# Designing a minibinder for a flavin reductase family protein

The target is a flavin reductase family protein from Pseudomonadota.

Target sequence: MAKRSYPLAKVYGLIEPGPVVLLATAGKTRPNVMTLSWLMPVEFEPPLLACLLGAGDYSYGLLRKSRECSLNIPAVELAEQVVAVGNCSGREVDKFAAFGLATRPAACVGAPLLEACYASLECKVYDSRMANRYGLFILEVVKAWVDGAVKNPRTLHHRGMGAFMVAGETIRLKSAMK

Starting binder sequence: ESPLLKNPLNRQLVEKTFDELLAKKGFDKSEAELKNVVPKRQEYDGKTYLIVTYIFKYKGKKEFFYAEIPISKNQ

In silico complex, binder last:
């Protein structure tokens, strides 16, 4: 998928629907990726997101150390990979190789970007003071990439225990909401 | 190797399920080379399961399956 630089002012709209993402981190010897759904917007300017990682997740320690990650938004065509990534630990499995997840270098962070996702956000940890207590990281998006040909992405939305909804149509209503 | 696979009942179920998945999906077993098996124990609605990811090569290309296998609480 050919992605182009995307305005940071619009990034919140990519996360507002609550899609499942693939969070990638740099690692000591290799990068890691995990499936993440506990993610929400925090602020428009600068563009801040909140995410929660469990202390037992391999990426938790990696993110604390590197303070950088990418958030990659898959469409439904990647549903099998999304589940496979969520079912395995990167301690035991090179998930990029095992699940055929092609990567490319990020512009601003050490974490890789996932080529098959329609959007990728390069993030730096903005605030991790509550990571010990809640697994909470506030991330600042410093670069965003979106495939402009994808007008209505069929994103995945986790309902718990492996049930997912697929995003439907977008409708446009007259609104003053941002 | 996962501690879950040290239980011979789990190992037998995991191996049998892989063969069944190959057959169900139309894969020729003679062309499949199992590379890794990643089980996780999960419990919901009072029932216990192995959630198993099979990582294998098929005709030289990387493939994966996953399965939900019911087990008893003692497995």
């Amino acid at each position: 998928m050919a992605k182009r630089s995307y305005p940071l002012a619009k990034v919140y709209g990519l996360i507002e629907p609550g899609p499942v993402v693939l969070l990638a981190t740099a690692g000591k010897t290799r990068p890691n990726v995990m499936t993440l759904s506990w993610l929400m917007p925090v602020e428009f300017e600068p563009p801040l997101l909140a995410c929660l990682l469990g202390a037992g997740d391999y990426s938790y320690g990696l993110l604390r150390k590197s303070r950088e990650c990418s958030l990659n938004i898959p469409a439904v065509e990647l549903a099998e990979q999304v589940v496979a990534v969520g079912n395995c630990s990167g301690r035991e499995v090179d998930k990029f190789a095992a699940f055929g997840l092609a990567t490319r270098p990020a512009a601003c962070v050490g974490a890789p970007l996932l080529e098959a996702c329609y959007a990728s956000l390069e993030c730096k940890v903005y605030d991790s003071r509550m990571a010990n207590r809640y697994g909470l990281f506030i991330l600042e998006v410093v670069k965003a990439w979106v495939d402009g040909a994808v007008k209505n992405p069929r994103t995945l939305h986790h309902r718990g225990m492996g049930a997912f909804m697929v995003a439907g149509e977008t409708i446009r209503l007259k609104s003053a909401m941002k | 190797e996962s501690p879950l696979l040290k239980n011979p009942l789990n190992r037998q179920l995991v191996e049998k399920t892989f063969d069944e998945l190959l057959a169900k999906k139309g894969f020729d077993k003679s062309e499949a080379e199992l590379k890794n098996v990643v089980p996780k124990r999960q419990e919901y609605d009072g029932k216990t399961y192995l959630i198993v990811t099979y990582i294998f090569k098929y005709k030289g290309k990387k493939e994966f399956f996953y399965a939900e296998i019911p087990i008893s609480k003692n497995q």

All structures here are computed, and the effect of each mutation is judged from how a model rates the predicted interface, with nothing measured.

1. What happens if the binder takes Y to V at position 44 and F to L at position 64? The design ranks lower than the start, which remains the working design. Originally, Y44 on the binder's first strand rests against target M161, while F64 on the third lies among target E80, Q81, A84 and F99. With both rings replaced, the binder cannot be placed reliably. Smaller side chains may cover these surfaces too poorly.

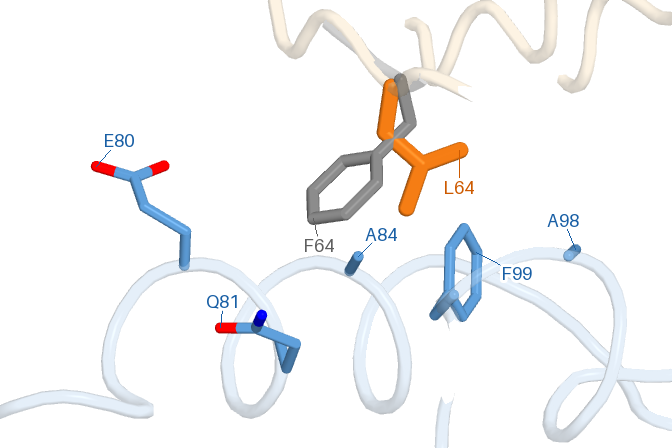
F to L at position 64, overlaid on the earlier design's pose, with the old side chain gray, the new one orange and target E80, Q81, A84, A98 and F99 blue. These views use one predicted model apiece and draw its polar contacts as dashes; the description keeps to bonds found in a majority of the models.

2. How do N to R at position 36 and V to N at position 38 fare? Predicted binding is reduced, so neither is kept. On the first strand, N36 only grazes target E92 and V93, and V38 sits against target C88. The mutant's position is uncertain, but a polar amide may be a poor substitute for valine beside cysteine.

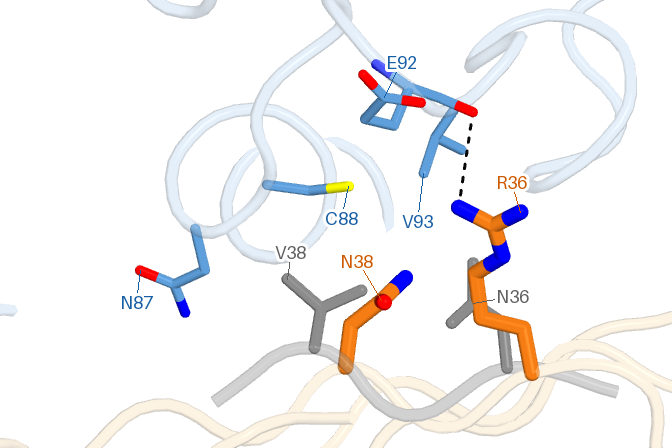
V to N at position 38 and N to R at position 36, with target N87, C88, E92 and V93.

3. What about K to D at position 40 with I to F at position 55? This design comes out behind in the prediction. In the start, K40 hydrogen-bonds to the backbone of target N87, and I55 on the second strand nestles against target V93, A98 and F99. No dependable arrangement emerges for the mutant. Aspartate cannot donate lysine's hydrogen bond and phenylalanine may be too bulky, so either could be responsible.

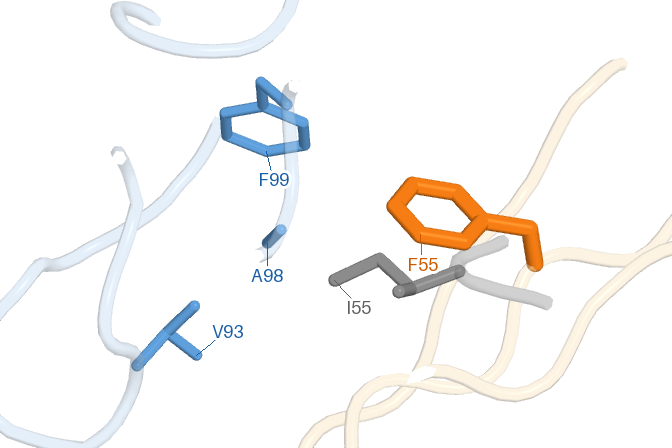
I to F at position 55, with target V93, A98 and F99.

4. Where does a design with K to W at position 62 and F to H at position 64 rank? It scores below the start. K62, on the third strand, touches target A97 and hydrogen-bonds to its backbone. Tryptophan has a very different shape, and histidine is more polar than the phenylalanine it replaces. Both are plausible costs, though the modelled complex is too uncertain to show new contacts.

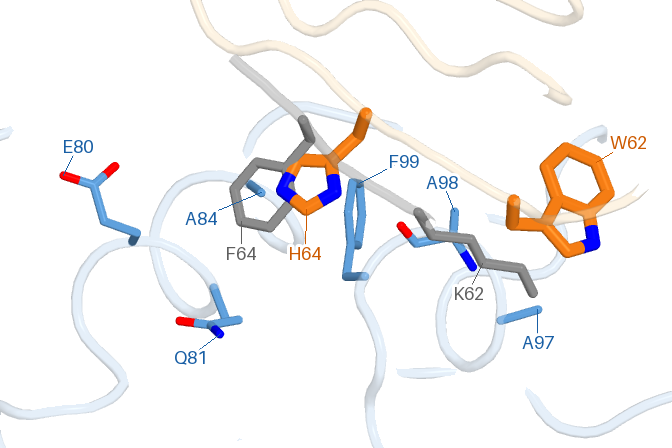
F to H at position 64 and K to W at position 62, with target E80, Q81, A84, A97, A98 and F99.

5. What follows from Q to I at position 42 and Y to F at position 44? The pair is inferior by the score. Both original residues lean on M161, in a target loop. More hydrophobic side chains might seem suited to methionine, yet the mutant finds no convincing placement, and the contacts do not explain why.

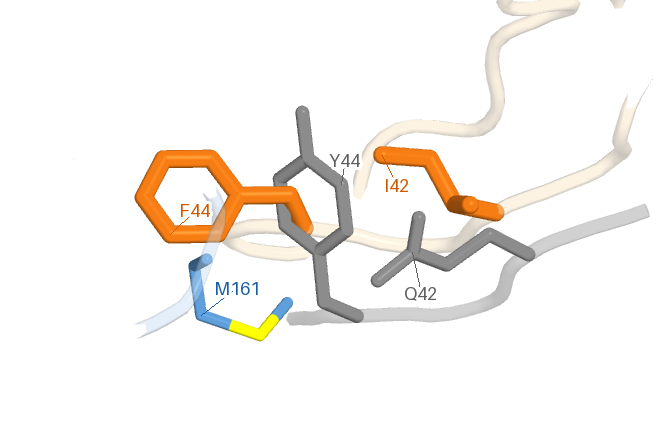
Y to F at position 44 and Q to I at position 42, with target M161.

6. How does the binder respond to K to F at position 62 and F to I at position 64? It ranks lower, and its position on the target becomes unclear. A phenylalanine side chain cannot form the hydrogen bond that K62 makes to target A97, and branched isoleucine may fit poorly where a flat ring lay against target A84 and F99. The two effects cannot be separated here.

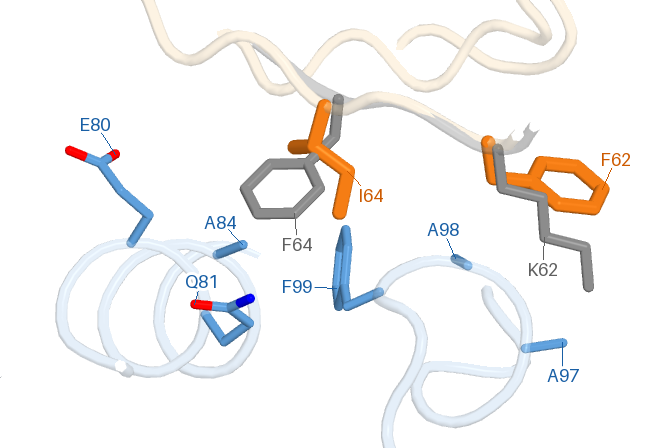
F to I at position 64 and K to F at position 62, overlaid on the earlier design's pose, with target E80, Q81, A84, A97, A98 and F99.

7. What do N to I at position 36 and T to Y at position 53 do? They reduce predicted binding, so the start is still the working design. T53 on the second strand fits against target C88 and F99. Tyrosine may need more room than this spot offers, but there is no trustworthy structure to confirm that, and position 36 changes too.

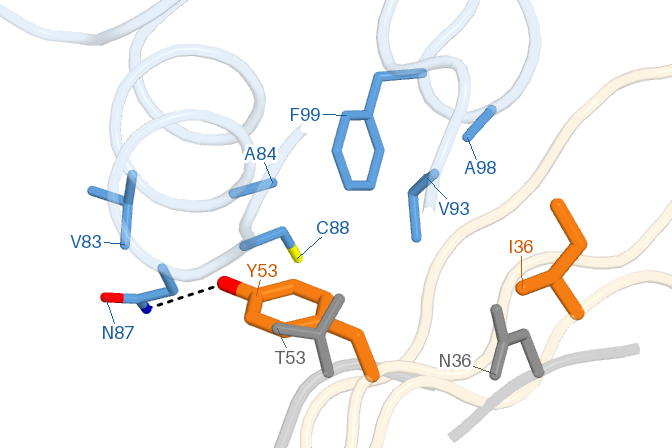
T to Y at position 53 and N to I at position 36, with target V83, A84, N87, C88, V93, A98 and F99.

8. What is the effect of K to N at position 62 alone? The design comes out far ahead in the prediction and becomes the working design. N62 keeps the hydrogen bond to the backbone of target A97, without lysine's packing against that residue. The contacts alone do not explain so large a gain. Perhaps a short, neutral amide makes the bond at less cost than a long, flexible, charged side chain.

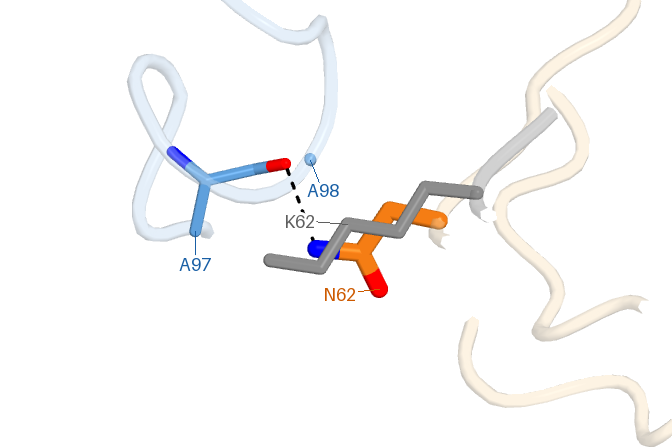
K to N at position 62, with target A97 and A98.

9. With N62 in place, how do N to Q at position 36 and Y to E at position 66 compare? Predicted binding is improved, and both are carried forward. The longer Q36 reaches the backbone of target E92 with a hydrogen bond. On the third strand, Y66 had hydrogen-bonded to target E80 and touched E80 and V83, whereas E66 meets target A84 and hydrogen-bonds to N87 along the same helix. Either mutation could supply the gain.

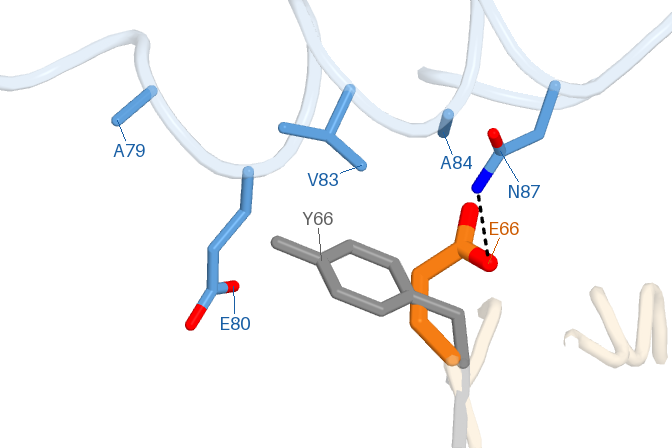
Y to E at position 66, with target A79, E80, V83, A84 and N87.

10. What if these positions change again, with Q to L at position 36 and E to V at position 66? The result scores above the working design and replaces it. L36 trades the bond to target E92 for nonpolar contact with target V93. V66 stays against target A84, a suitable partner for a small hydrophobic group, but gives up the bond to target N87. Binder T53 now hydrogen-bonds to N87, and binder Q42 regains contact with target M161.

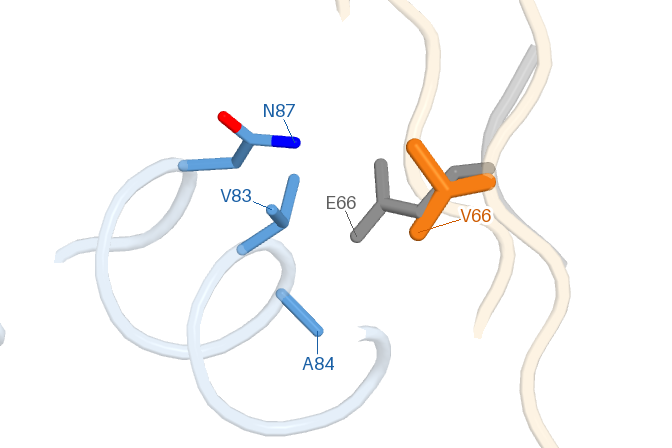
E to V at position 66, with target V83, A84 and N87.

11. How does the prediction treat Q to R at position 42 and T to V at position 53? The design ranks lower and is set aside. R42 has no consistent partner, although binder Y44 takes up contact with target M161. V53 touches target N87, C88 and F99 but lacks the hydroxyl that bonded to N87, and binder K40 loses its bond to that residue's backbone as well. These losses together may account for the drop.

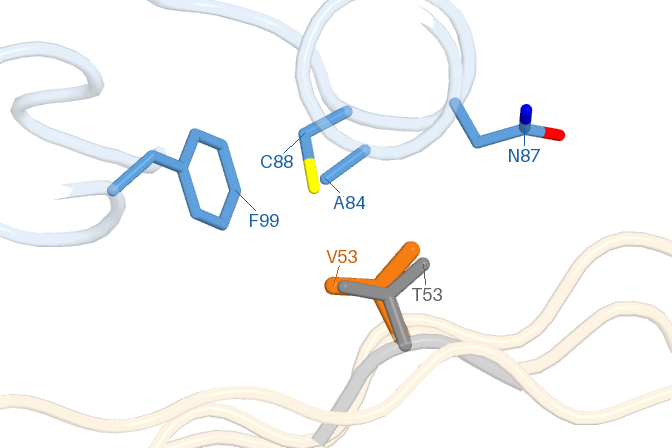
T to V at position 53, with target A84, N87, C88 and F99.

12. What comes of L to I at position 36 and F to Y at position 64? The pair falls behind in the prediction. I36 touches target V93 as leucine does, while Y64 retains target A84 and F99 but loses E80 and Q81. The added hydroxyl may shift the ring, although this design does not isolate that effect.

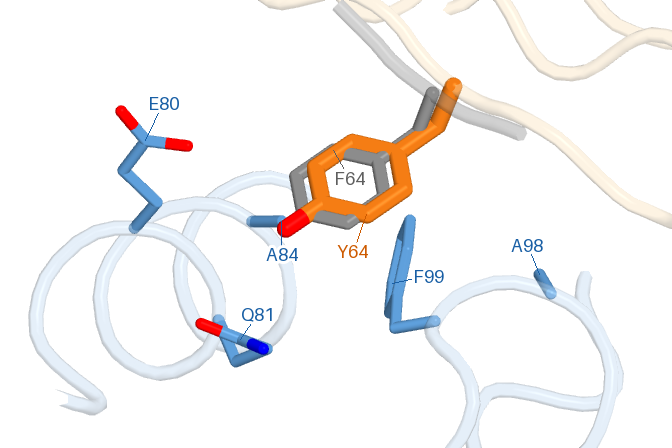
F to Y at position 64, with target E80, Q81, A84, A98 and F99.

13. What does E to F at position 43 do? Predicted binding is essentially unchanged, and the working design keeps E43. Either side chain at this first-strand position only brushes target M161, so its chemistry probably matters little to the interface.

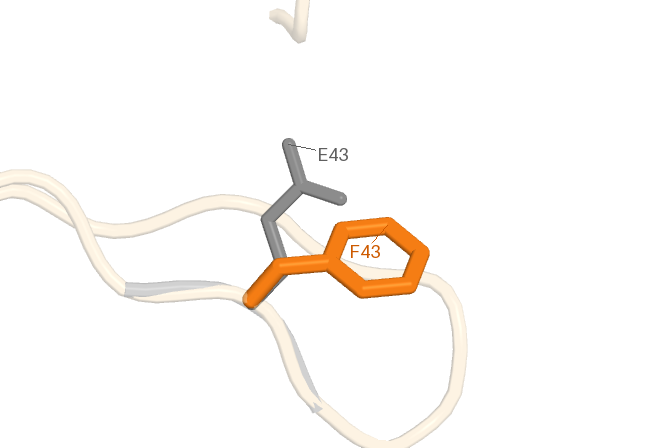
E to F at position 43, with no target residue near enough to be drawn.

14. How does F to E at position 64 fare on its own? It scores far below the working design. The ring that spanned target E80, Q81, A84 and F99 is gone, and the binder no longer has a well-defined placement. Glutamate probably both removes hydrophobic packing and brings a negative charge close to target E80.

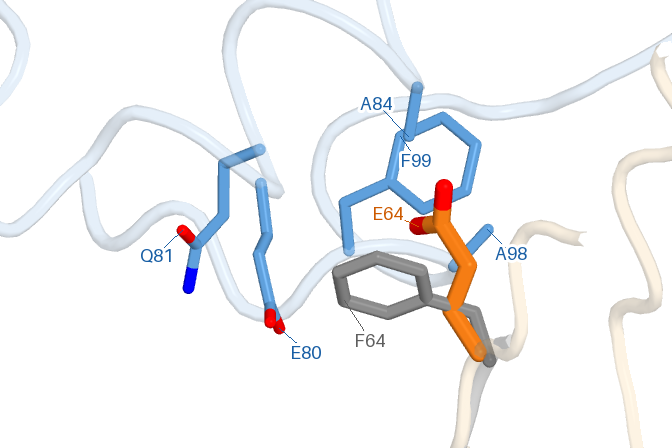
F to E at position 64, overlaid on the earlier design's pose, with target E80, Q81, A84, A98 and F99.

15. What happens with L to Q at position 36, which restores the earlier glutamine? The two designs rank about level, and L36 stays. Q36 exchanges contact with target V93 for the backbone bond to target E92, while binder Q42 and N62 lose their packing against target M161 and A97, respectively. Since either residue serves at position 36, the gain in design 10 probably comes mainly from valine at position 66.

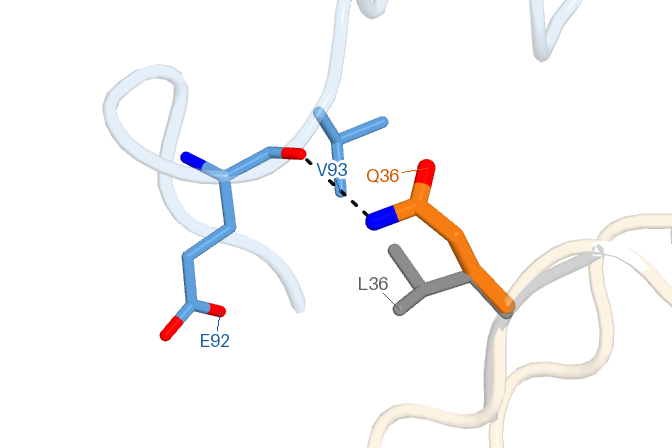
L to Q at position 36, with target E92 and V93.

16. Where do T to V at position 53 and V to L at position 66 leave the design? It scores about the same, so neither is adopted. V53 loses the hydrogen bond to target N87 but touches target A84, C88 and F99. The larger L66 reaches target E80 and V83 as well as A84, and binder K40 gains packing against target N87. Extra packing may offset the missing bond, or that bond may be worth little.

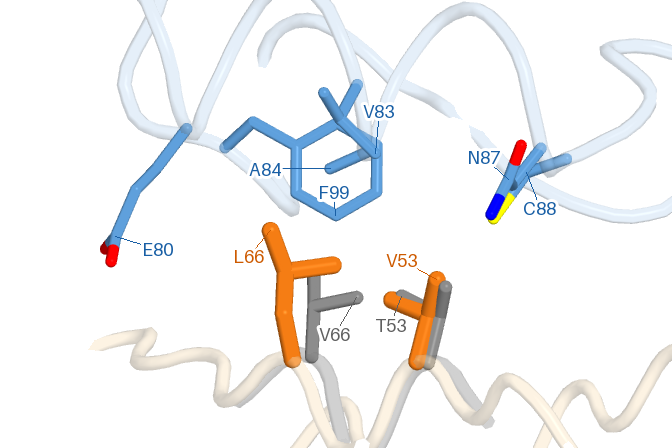
T to V at position 53 and V to L at position 66, with target E80, V83, A84, N87, C88 and F99.

17. What is the result of V to M at position 38? Predicted binding is reduced, and V38 is retained. Methionine keeps contact with target C88 and extends to V93, but binder T53 loses both its bond to target N87 and its contact with C88. The longer side chain appears to gain its reach at a neighbour's expense.

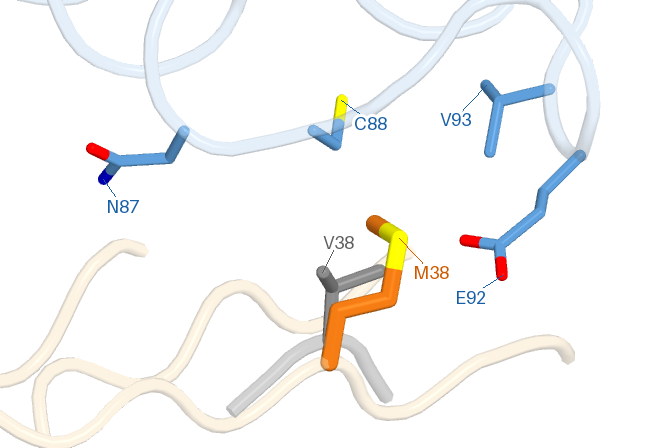
V to M at position 38, with target N87, C88, E92 and V93.

18. How does N to I at position 62 compare? It is far inferior by the score and is not kept. In the working design, N62 hydrogen-bonds to the backbone of target A97 and lies against A97 and A98. I62 keeps only the A98 contact, and a contact gained between binder Y44 and target M161 does not compensate. Isoleucine's inability to make the side-chain hydrogen bond is the likely cause.

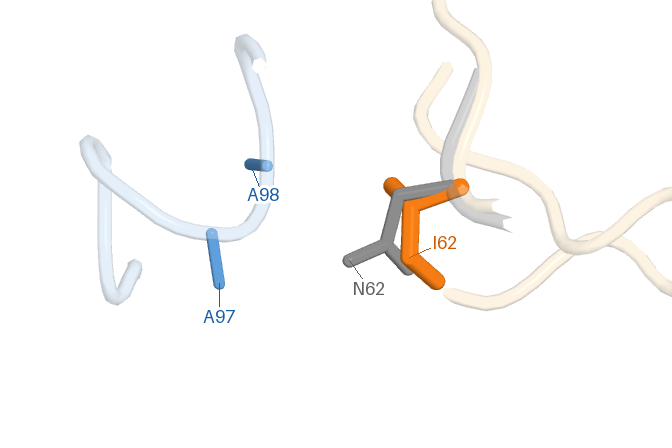
N to I at position 62, with target A97 and A98.

Design 10 is the best of the series, ranking far higher than the start with a confidently predicted interface. It carries N to L at position 36, K to N at position 62 and Y to V at position 66.

Final binder sequence: ESPLLKNPLNRQLVEKTFDELLAKKGFDKSEAELKLVVPKRQEYDGKTYLIVTYIFKYKGKNEFFVAEIPISKNQ

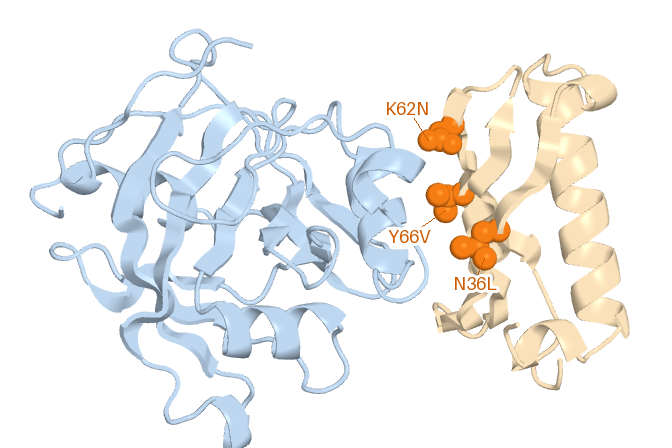
The whole final complex, with the target pale blue, the binder pale orange and the side chains that differ from the start shown as orange spheres.

Against this target, the predictions favor three binder strands presenting a closely fitted hydrophobic surface. Binder F64 covers target E80, Q81, A84 and F99, I55 meets target V93, A98 and F99, and compact valines at positions 38 and 66 sit against target C88 and A84. Every design that replaces F64 ranks lower, although only glutamate is tested alone.

The clearest polar preference is asparagine at binder position 62, a short, neutral hydrogen-bond donor to the backbone of target A97. Binder K40 and T53 add bonds to target N87, though valine at 53 is tolerated alongside leucine at 66, and binder Q42 touches target M161. Position 36 accepts leucine or glutamine, and position 43 accepts glutamate or phenylalanine.

The predictions argue against a negative charge at position 64, lysine or isoleucine at 62, and the longer methionine at 38. Aromatic rings at 53 and 55 are also suspect, though they appear only in paired mutations. What they favor overall is side chains sized to their own patch of the target, leaving their neighbours' contacts intact.